Q: A phenylalanine on a strand, beside a helical surface rich in alanine and glutamate, marks this site on the antibiotic biosynthesis monooxygenase from Streptomyces.

The target sequence is: MEFIQIIDYETTQPEAVQALGERFRKEQEGVPGGPSRVMWLHDRDNPDRYVTLLEFPSYEEAMANSGRPEVQEFAARMTELCSREPVFSNCDLRERMER

The starting minibinder, 74 residues long, is: MLSLAERVLERIKKRLGKRYDKALPYFEAADDDDPDAYAELLESLKEDVGATSSQAKYAIIMFWHGKREEREAQ

Structure prediction before any mutation:
Amino acid sequence: MEFIQIIDYETTQPEAVQALGERFRKEQEGVPGGPSRVMWLHDRDNPDRYVTLLEFPSYEEAMANSGRPEVQEFAARMTELCSREPVFSNCDLRERMER
Amino acid sequence: MLSLAERVLERIKKRLGKRYDKALPYFEAADDDDPDAYAELLESLKEDVGATSSQAKYAIIMFWHGKREEREAQ
Repeated sequence: MEFIQIIDYETTQPEAVQALGERFRKEQEGVPGGPSRVMWLHDRDNPDRYVTLLEFPSYEEAMANSGRPEVQEFAARMTELCSREPVFSNCDLRERMER
Repeated sequence: MLSLAERVLERIKKRLGKRYDKALPYFEAADDDDPDAYAELLESLKEDVGATSSQAKYAIIMFWHGKREEREAQ
């Protein structure tokens, strides 16, 4: 079952977050097993709040990705840029509708 | 002044609270070179220690970061 990881966080350094993410994505070009889709969202009503949505083909692939040392280090560096502890949600994709 | 490892452990302790002492052996036993280690550690923290998924993910990130930093400093 397709799997969605949700990372809900706050930062006062969104430019640093963007730069770190961009660097990581460049380093991961061509590396298999990463998320099939990533969306970076900014909350219109809470200016410091951001949400990252990561799509994976399965929970198992998401967990294998999370366990890679370079992904763990990326997560640690991102966490240091957050003004609070990130909140992680693990979701099975129950339905997708496209119009 | 606290070392990086000490600061990391304090953040994990703050996050896990009462569960910290119960969690510590699982962290020490986990082999971060084992491709299955993350999923197994996450499940152990949830099932045996009673951490939420978010608590466990955060704690693993911080603990493995501290271990890696110590190895690279040598």

How do they meet?

A: Every structure and binding outcome here comes from computation, with nothing measured. The binder's fourth helix runs from that phenylalanine, the target's F88, across A76 to E73. Binder Y38 reaches target M63, while binder R11 and R15 form salt bridges with target E80 and E85. Each trial makes a substitution in the binder and is compared with the baseline, the best design so far.

Q: What does H65->K do?

A: Predicted affinity falls sharply. H65, on the fourth helix, hydrogen bonds to target E73 and rests on A76. Lysine offers a complementary charge, yet no reliable complex emerges, suggesting that the ring's shape matters more.

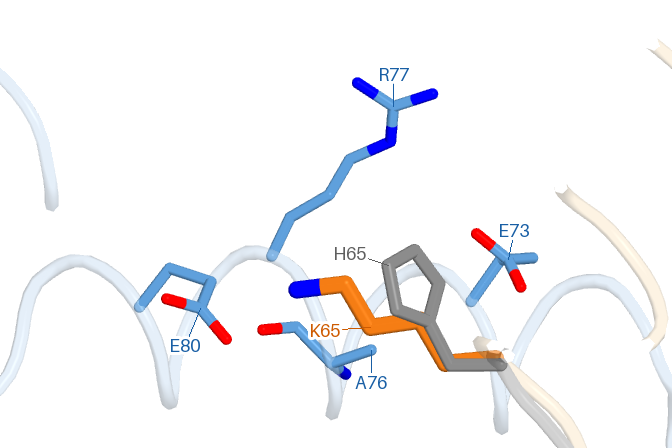
H65->K is overlaid on the earlier pose near target E73 and A76, with the old side chain gray, the new one orange and target residues blue. Dashes in these pictures mark polar contacts in a single prediction; the text goes by what most predictions agree on, which may be fewer bonds.

Q: And I61->L, a turn earlier?

A: It is computed to be unfavorable. Isoleucine lies against target A75, A76 and F88. Leucine keeps the alanines but trades F88 for Q72, and binder M62 loses touch with target A76 and T79. Moving the side chain's branch point seems to disturb the packing.

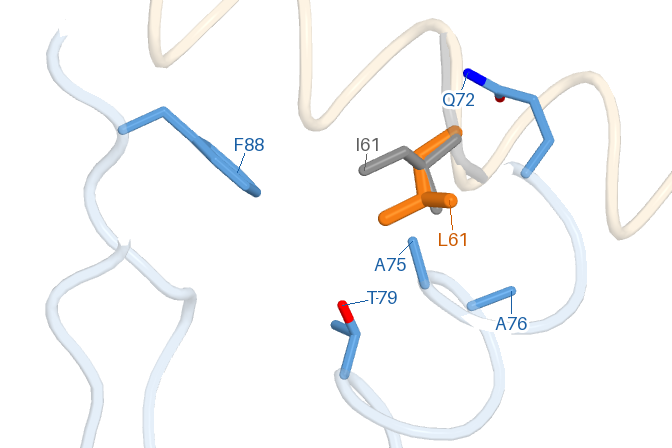
I61->L is shown with target Q72, A75, A76 and F88.

Q: How does H65->N fare?

A: It is a far poorer predicted binder, with no dependable placement. Asparagine could in principle hydrogen bond to target E73, but may cover A76 less well than histidine.

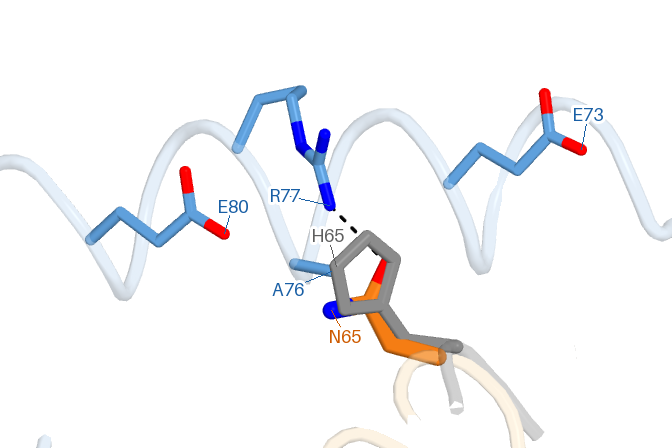
H65->N is shown with target E73 and A76.

Q: What about R68->Q?

A: Predicted affinity drops steeply. R68, late in the fourth helix, leans on target P69 and E73 and forms a salt bridge with the latter. Neutral glutamine cannot make that bridge, which may be why the docking becomes uncertain.

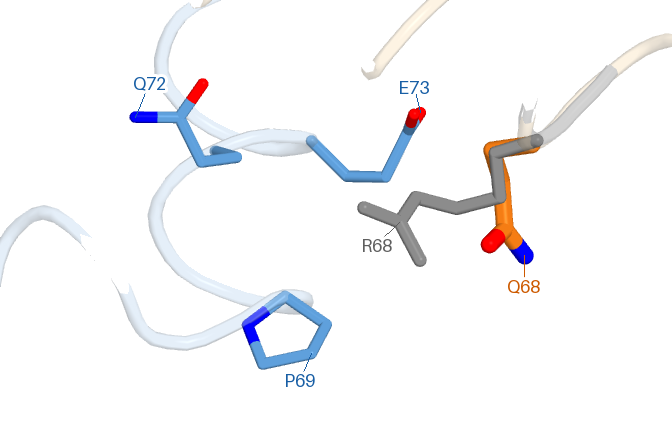
R68->Q is overlaid on the earlier pose near target P69 and E73.

Q: Next door, E69->D?

A: This is computed to be strongly unfavorable. Binder E69 sits near the like charge of target E73. Aspartate keeps that charge and is a weaker helix former, but the contacts do not explain why the complex can no longer be placed reliably.

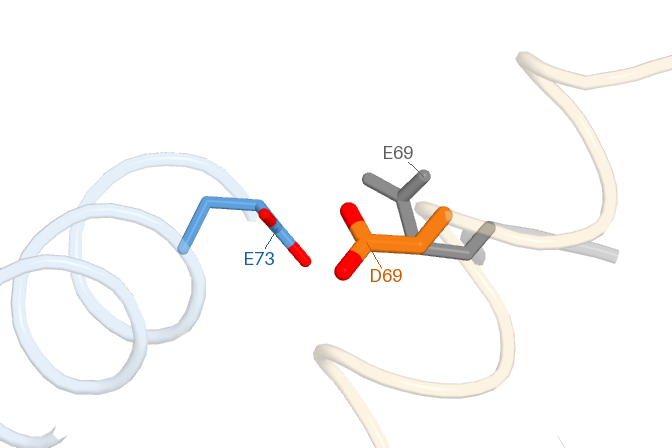
E69->D is overlaid on the earlier pose near target E73.

Q: What happens with R68->H?

A: Predicted affinity falls a long way, and no convincing arrangement is found. Histidine is shorter than arginine and mostly uncharged. As with glutamine, the likely cost is the salt bridge to target E73.

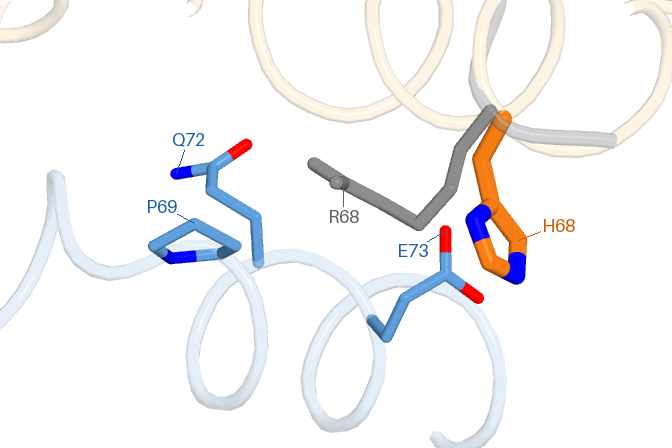
R68->H is overlaid on the earlier pose near target P69 and E73.

Q: And H65->R?

A: It is a poorer predicted binder, though less so than the lysine or asparagine variants. Arginine still covers target A76, but exchanges the E73 hydrogen bond for a salt bridge with E80, and binder M62 comes away from target A76 and T79. Histidine appears best shaped to serve E73 and A76 together.

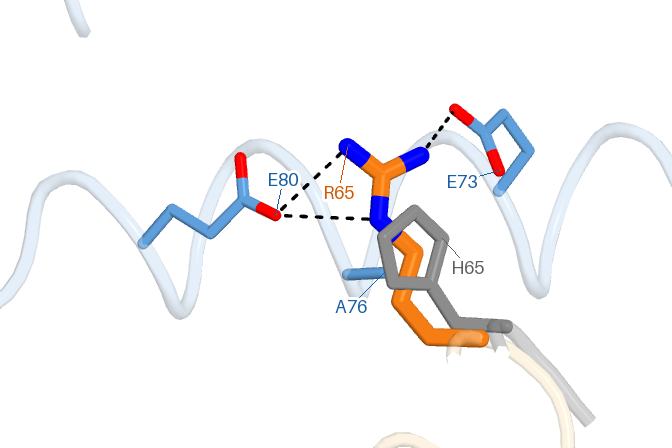
H65->R is shown with target E73, A76 and E80.

Q: Near the start of that helix, what does S54->L do?

A: The substitution is computed to be highly unfavorable. Serine nestles against target F88 and hydrogen bonds to its backbone. Leucine is bulkier and has no hydroxyl, and the binder finds no well-defined position.

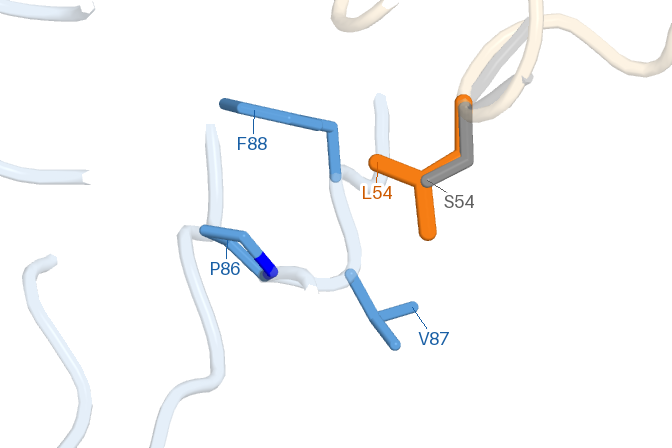
S54->L is overlaid on the earlier pose near target V87 and F88.

Q: How about Y58->E?

A: Predicted affinity plunges. The tyrosine, also on the fourth helix, lies against target T79 and E85. Glutamate removes the ring and brings negative charge toward E85, and either change could account for the unsettled complex.

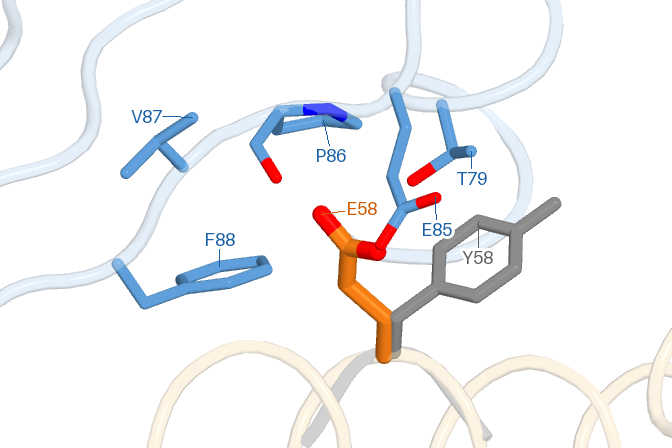
Y58->E is overlaid on the earlier pose near target T79 and E85.

Q: What comes of I60->N?

A: The result is a much poorer predicted binder, without a trustworthy docking. I60 only grazes target Q72, so contacts explain little. Asparagine may instead weaken the fourth helix or its packing within the binder.

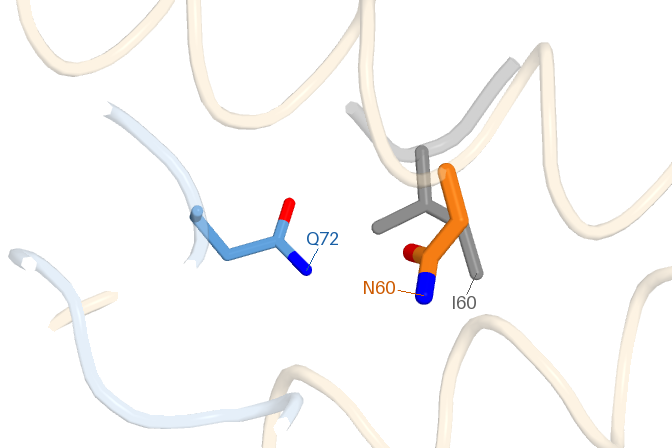
I60->N is overlaid on the earlier pose near target Q72.

Q: And S54->I?

A: Predicted affinity falls heavily, and the placement is again unreliable. Like leucine, isoleucine adds bulk and cannot replace serine's hydrogen bond to the backbone of target F88. This spot seems to need something small and polar.

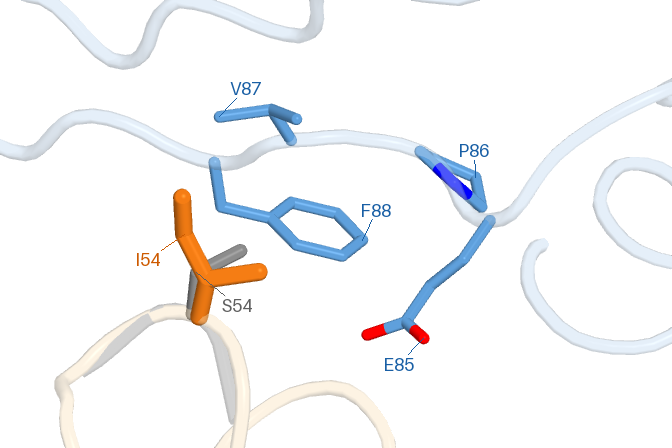
S54->I is overlaid on the earlier pose near target V87 and F88.

Q: What does M62->Y bring?

A: It is computed to be very unfavorable. Flexible methionine, midway along the fourth helix, fits against target A76 and T79. A rigid ring may be too large there, although no complex is firm enough to confirm a clash.

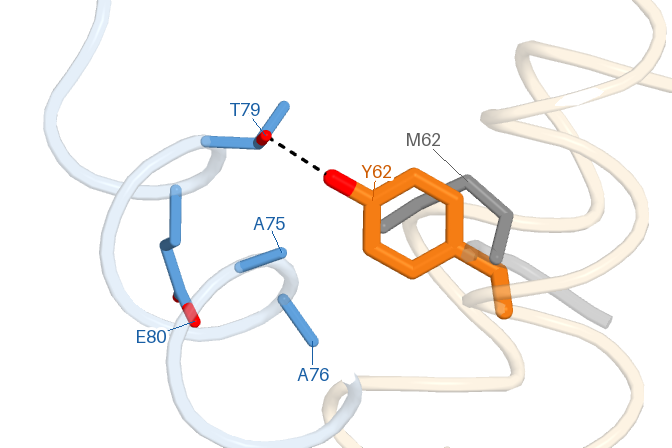
M62->Y is shown with target A76 and T79.

Q: How does K57->Q turn out?

A: Predicted affinity rises, and this variant becomes the baseline. Lysine, early in the fourth helix, touches target F88 and hydrogen bonds to N90; glutamine keeps only F88. Binder S53 also loses its bond to N90, while binder A39 gains contact with target M63. The binder may settle slightly differently, but the contacts do not fully explain the gain.

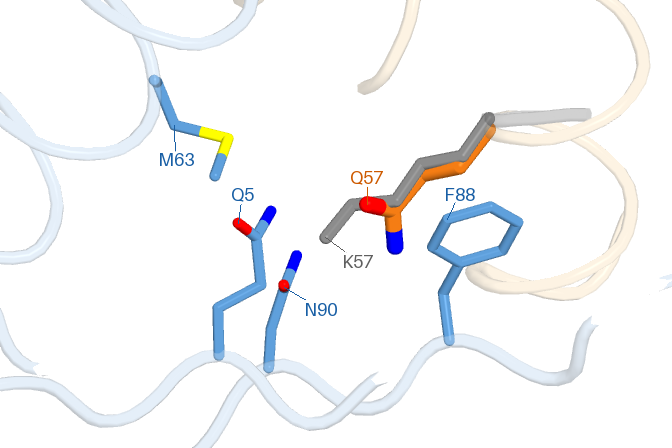
K57->Q is shown with target M63, F88 and N90.

Q: With Q57 in place, what about Y38->V?

A: It is a far poorer predicted binder. From the third helix, tyrosine spans target M63, S66, G67 and Q72, whereas valine reaches only M63 and S66. Binder I61 loses target A76, and binder H65 its bond to target E73. New contacts, including a hydrogen bond from binder Q57 to target N90, do not compensate, so the large ring probably steadies the whole interface.

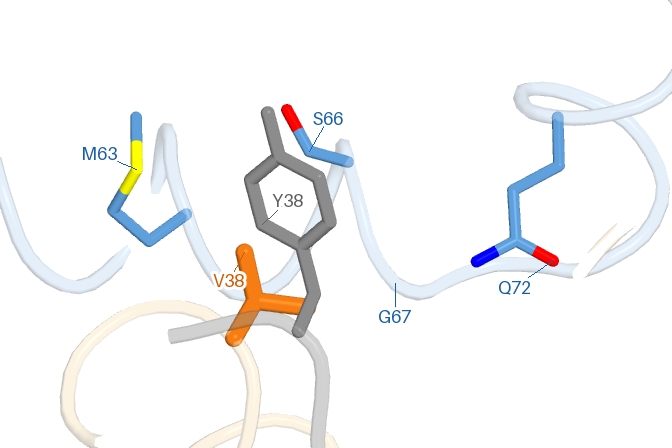
Y38->V is shown with target M63, S66, G67 and Q72.

Q: And D34->S, in a binder loop?

A: Predicted affinity declines sharply. Either residue merely brushes target G67, so the effect is probably indirect. Binder R15 gives up target E85 for the backbone of P86, and binder R11 picks up E85. Binder L42 replaces Y38 against target M63. The aspartate may help position the third helix.

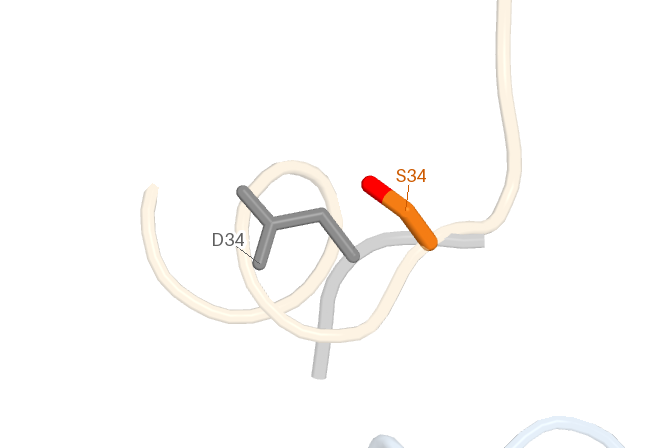
D34->S is shown with no target residue close enough to draw.

Q: What does Y58->W do?

A: It is computed to be favorable, and joins Q57 in the baseline. In the preceding baseline, tyrosine touches target T79, E85 and P86; tryptophan keeps only E85, so the contacts alone do not explain the improvement. Together with the glutamate result, it suggests that a broad, uncharged ring suits this spot.

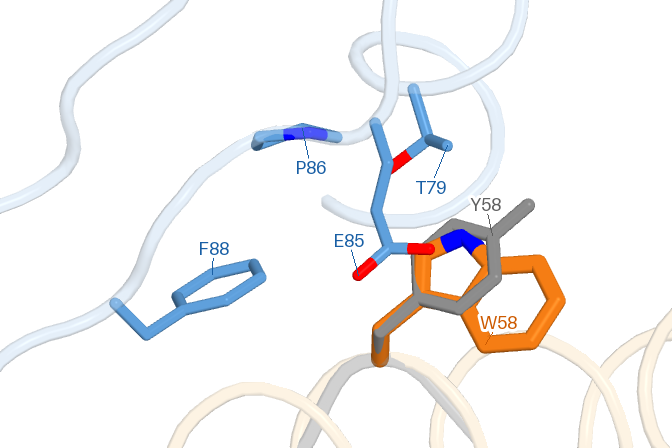
Y58->W is shown with target T79, E85 and P86.

Q: What about D33->R?

A: Predicted affinity is essentially unchanged, and the baseline stands. This loop aspartate only skims target P69, and arginine makes no lasting contact with the target, which probably explains why reversing the charge matters so little.

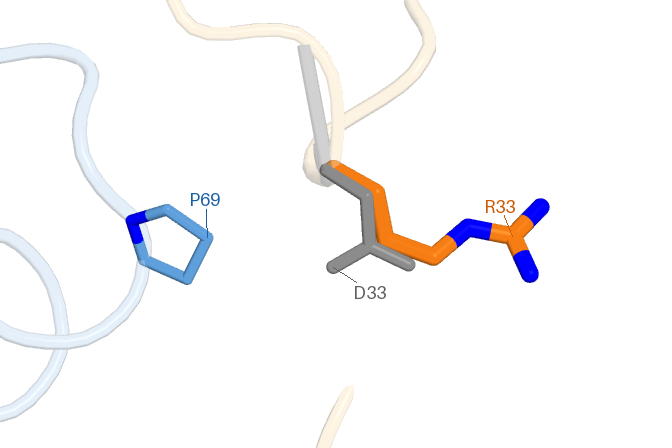
D33->R is shown with target P69.

Q: Which design is best overall?

A: The one carrying K57->Q and Y58->W, a far better predicted binder than the start. Its interface is confidently modelled and includes a hydrogen bond from binder E43 to target Y59.

Its sequence is: MLSLAERVLERIKKRLGKRYDKALPYFEAADDDDPDAYAELLESLKEDVGATSSQAQWAIIMFWHGKREEREAQ

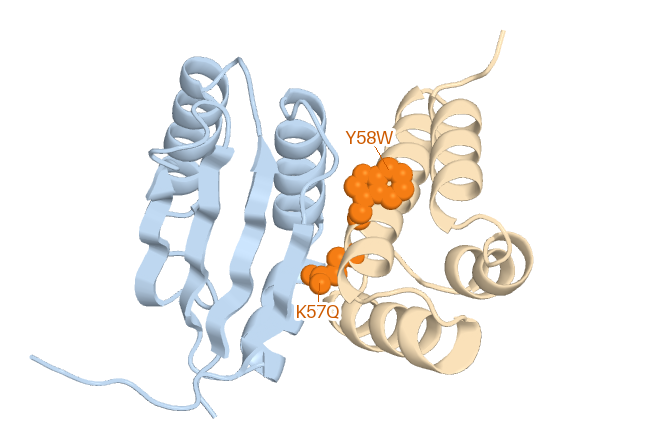
The final complex has the target in pale blue, the binder in pale orange and the changed side chains as orange spheres.

Q: What does this target want from a binder?

A: The predictions favor a helix running from target F88 to E73. At F88, they favor a small serine at binder position 54 to bond with the backbone, and glutamine over lysine at 57. A large aromatic, preferably tryptophan, suits 58 against target E85. Binder I61 and M62 supply hydrophobic cover for target A75, A76, T79 and F88, while binder H65 and R68 meet target E73 with a hydrogen bond and a salt bridge. Binder Y38 supplies a broad ring across the target's M63 to Q72 patch. Binder R11, R15 and W64 also contact the target, but their importance is untested.

The predictions disfavor bulky hydrophobic residues at binder position 54, negative charge at 58, a large ring at 62, a small side chain at 38 and loss of the positive charge at 68. They also caution against replacing H65, against similar-looking swaps such as I61->L and E69->D, and against assuming that binder D34 and I60 are free to change because they make so little contact.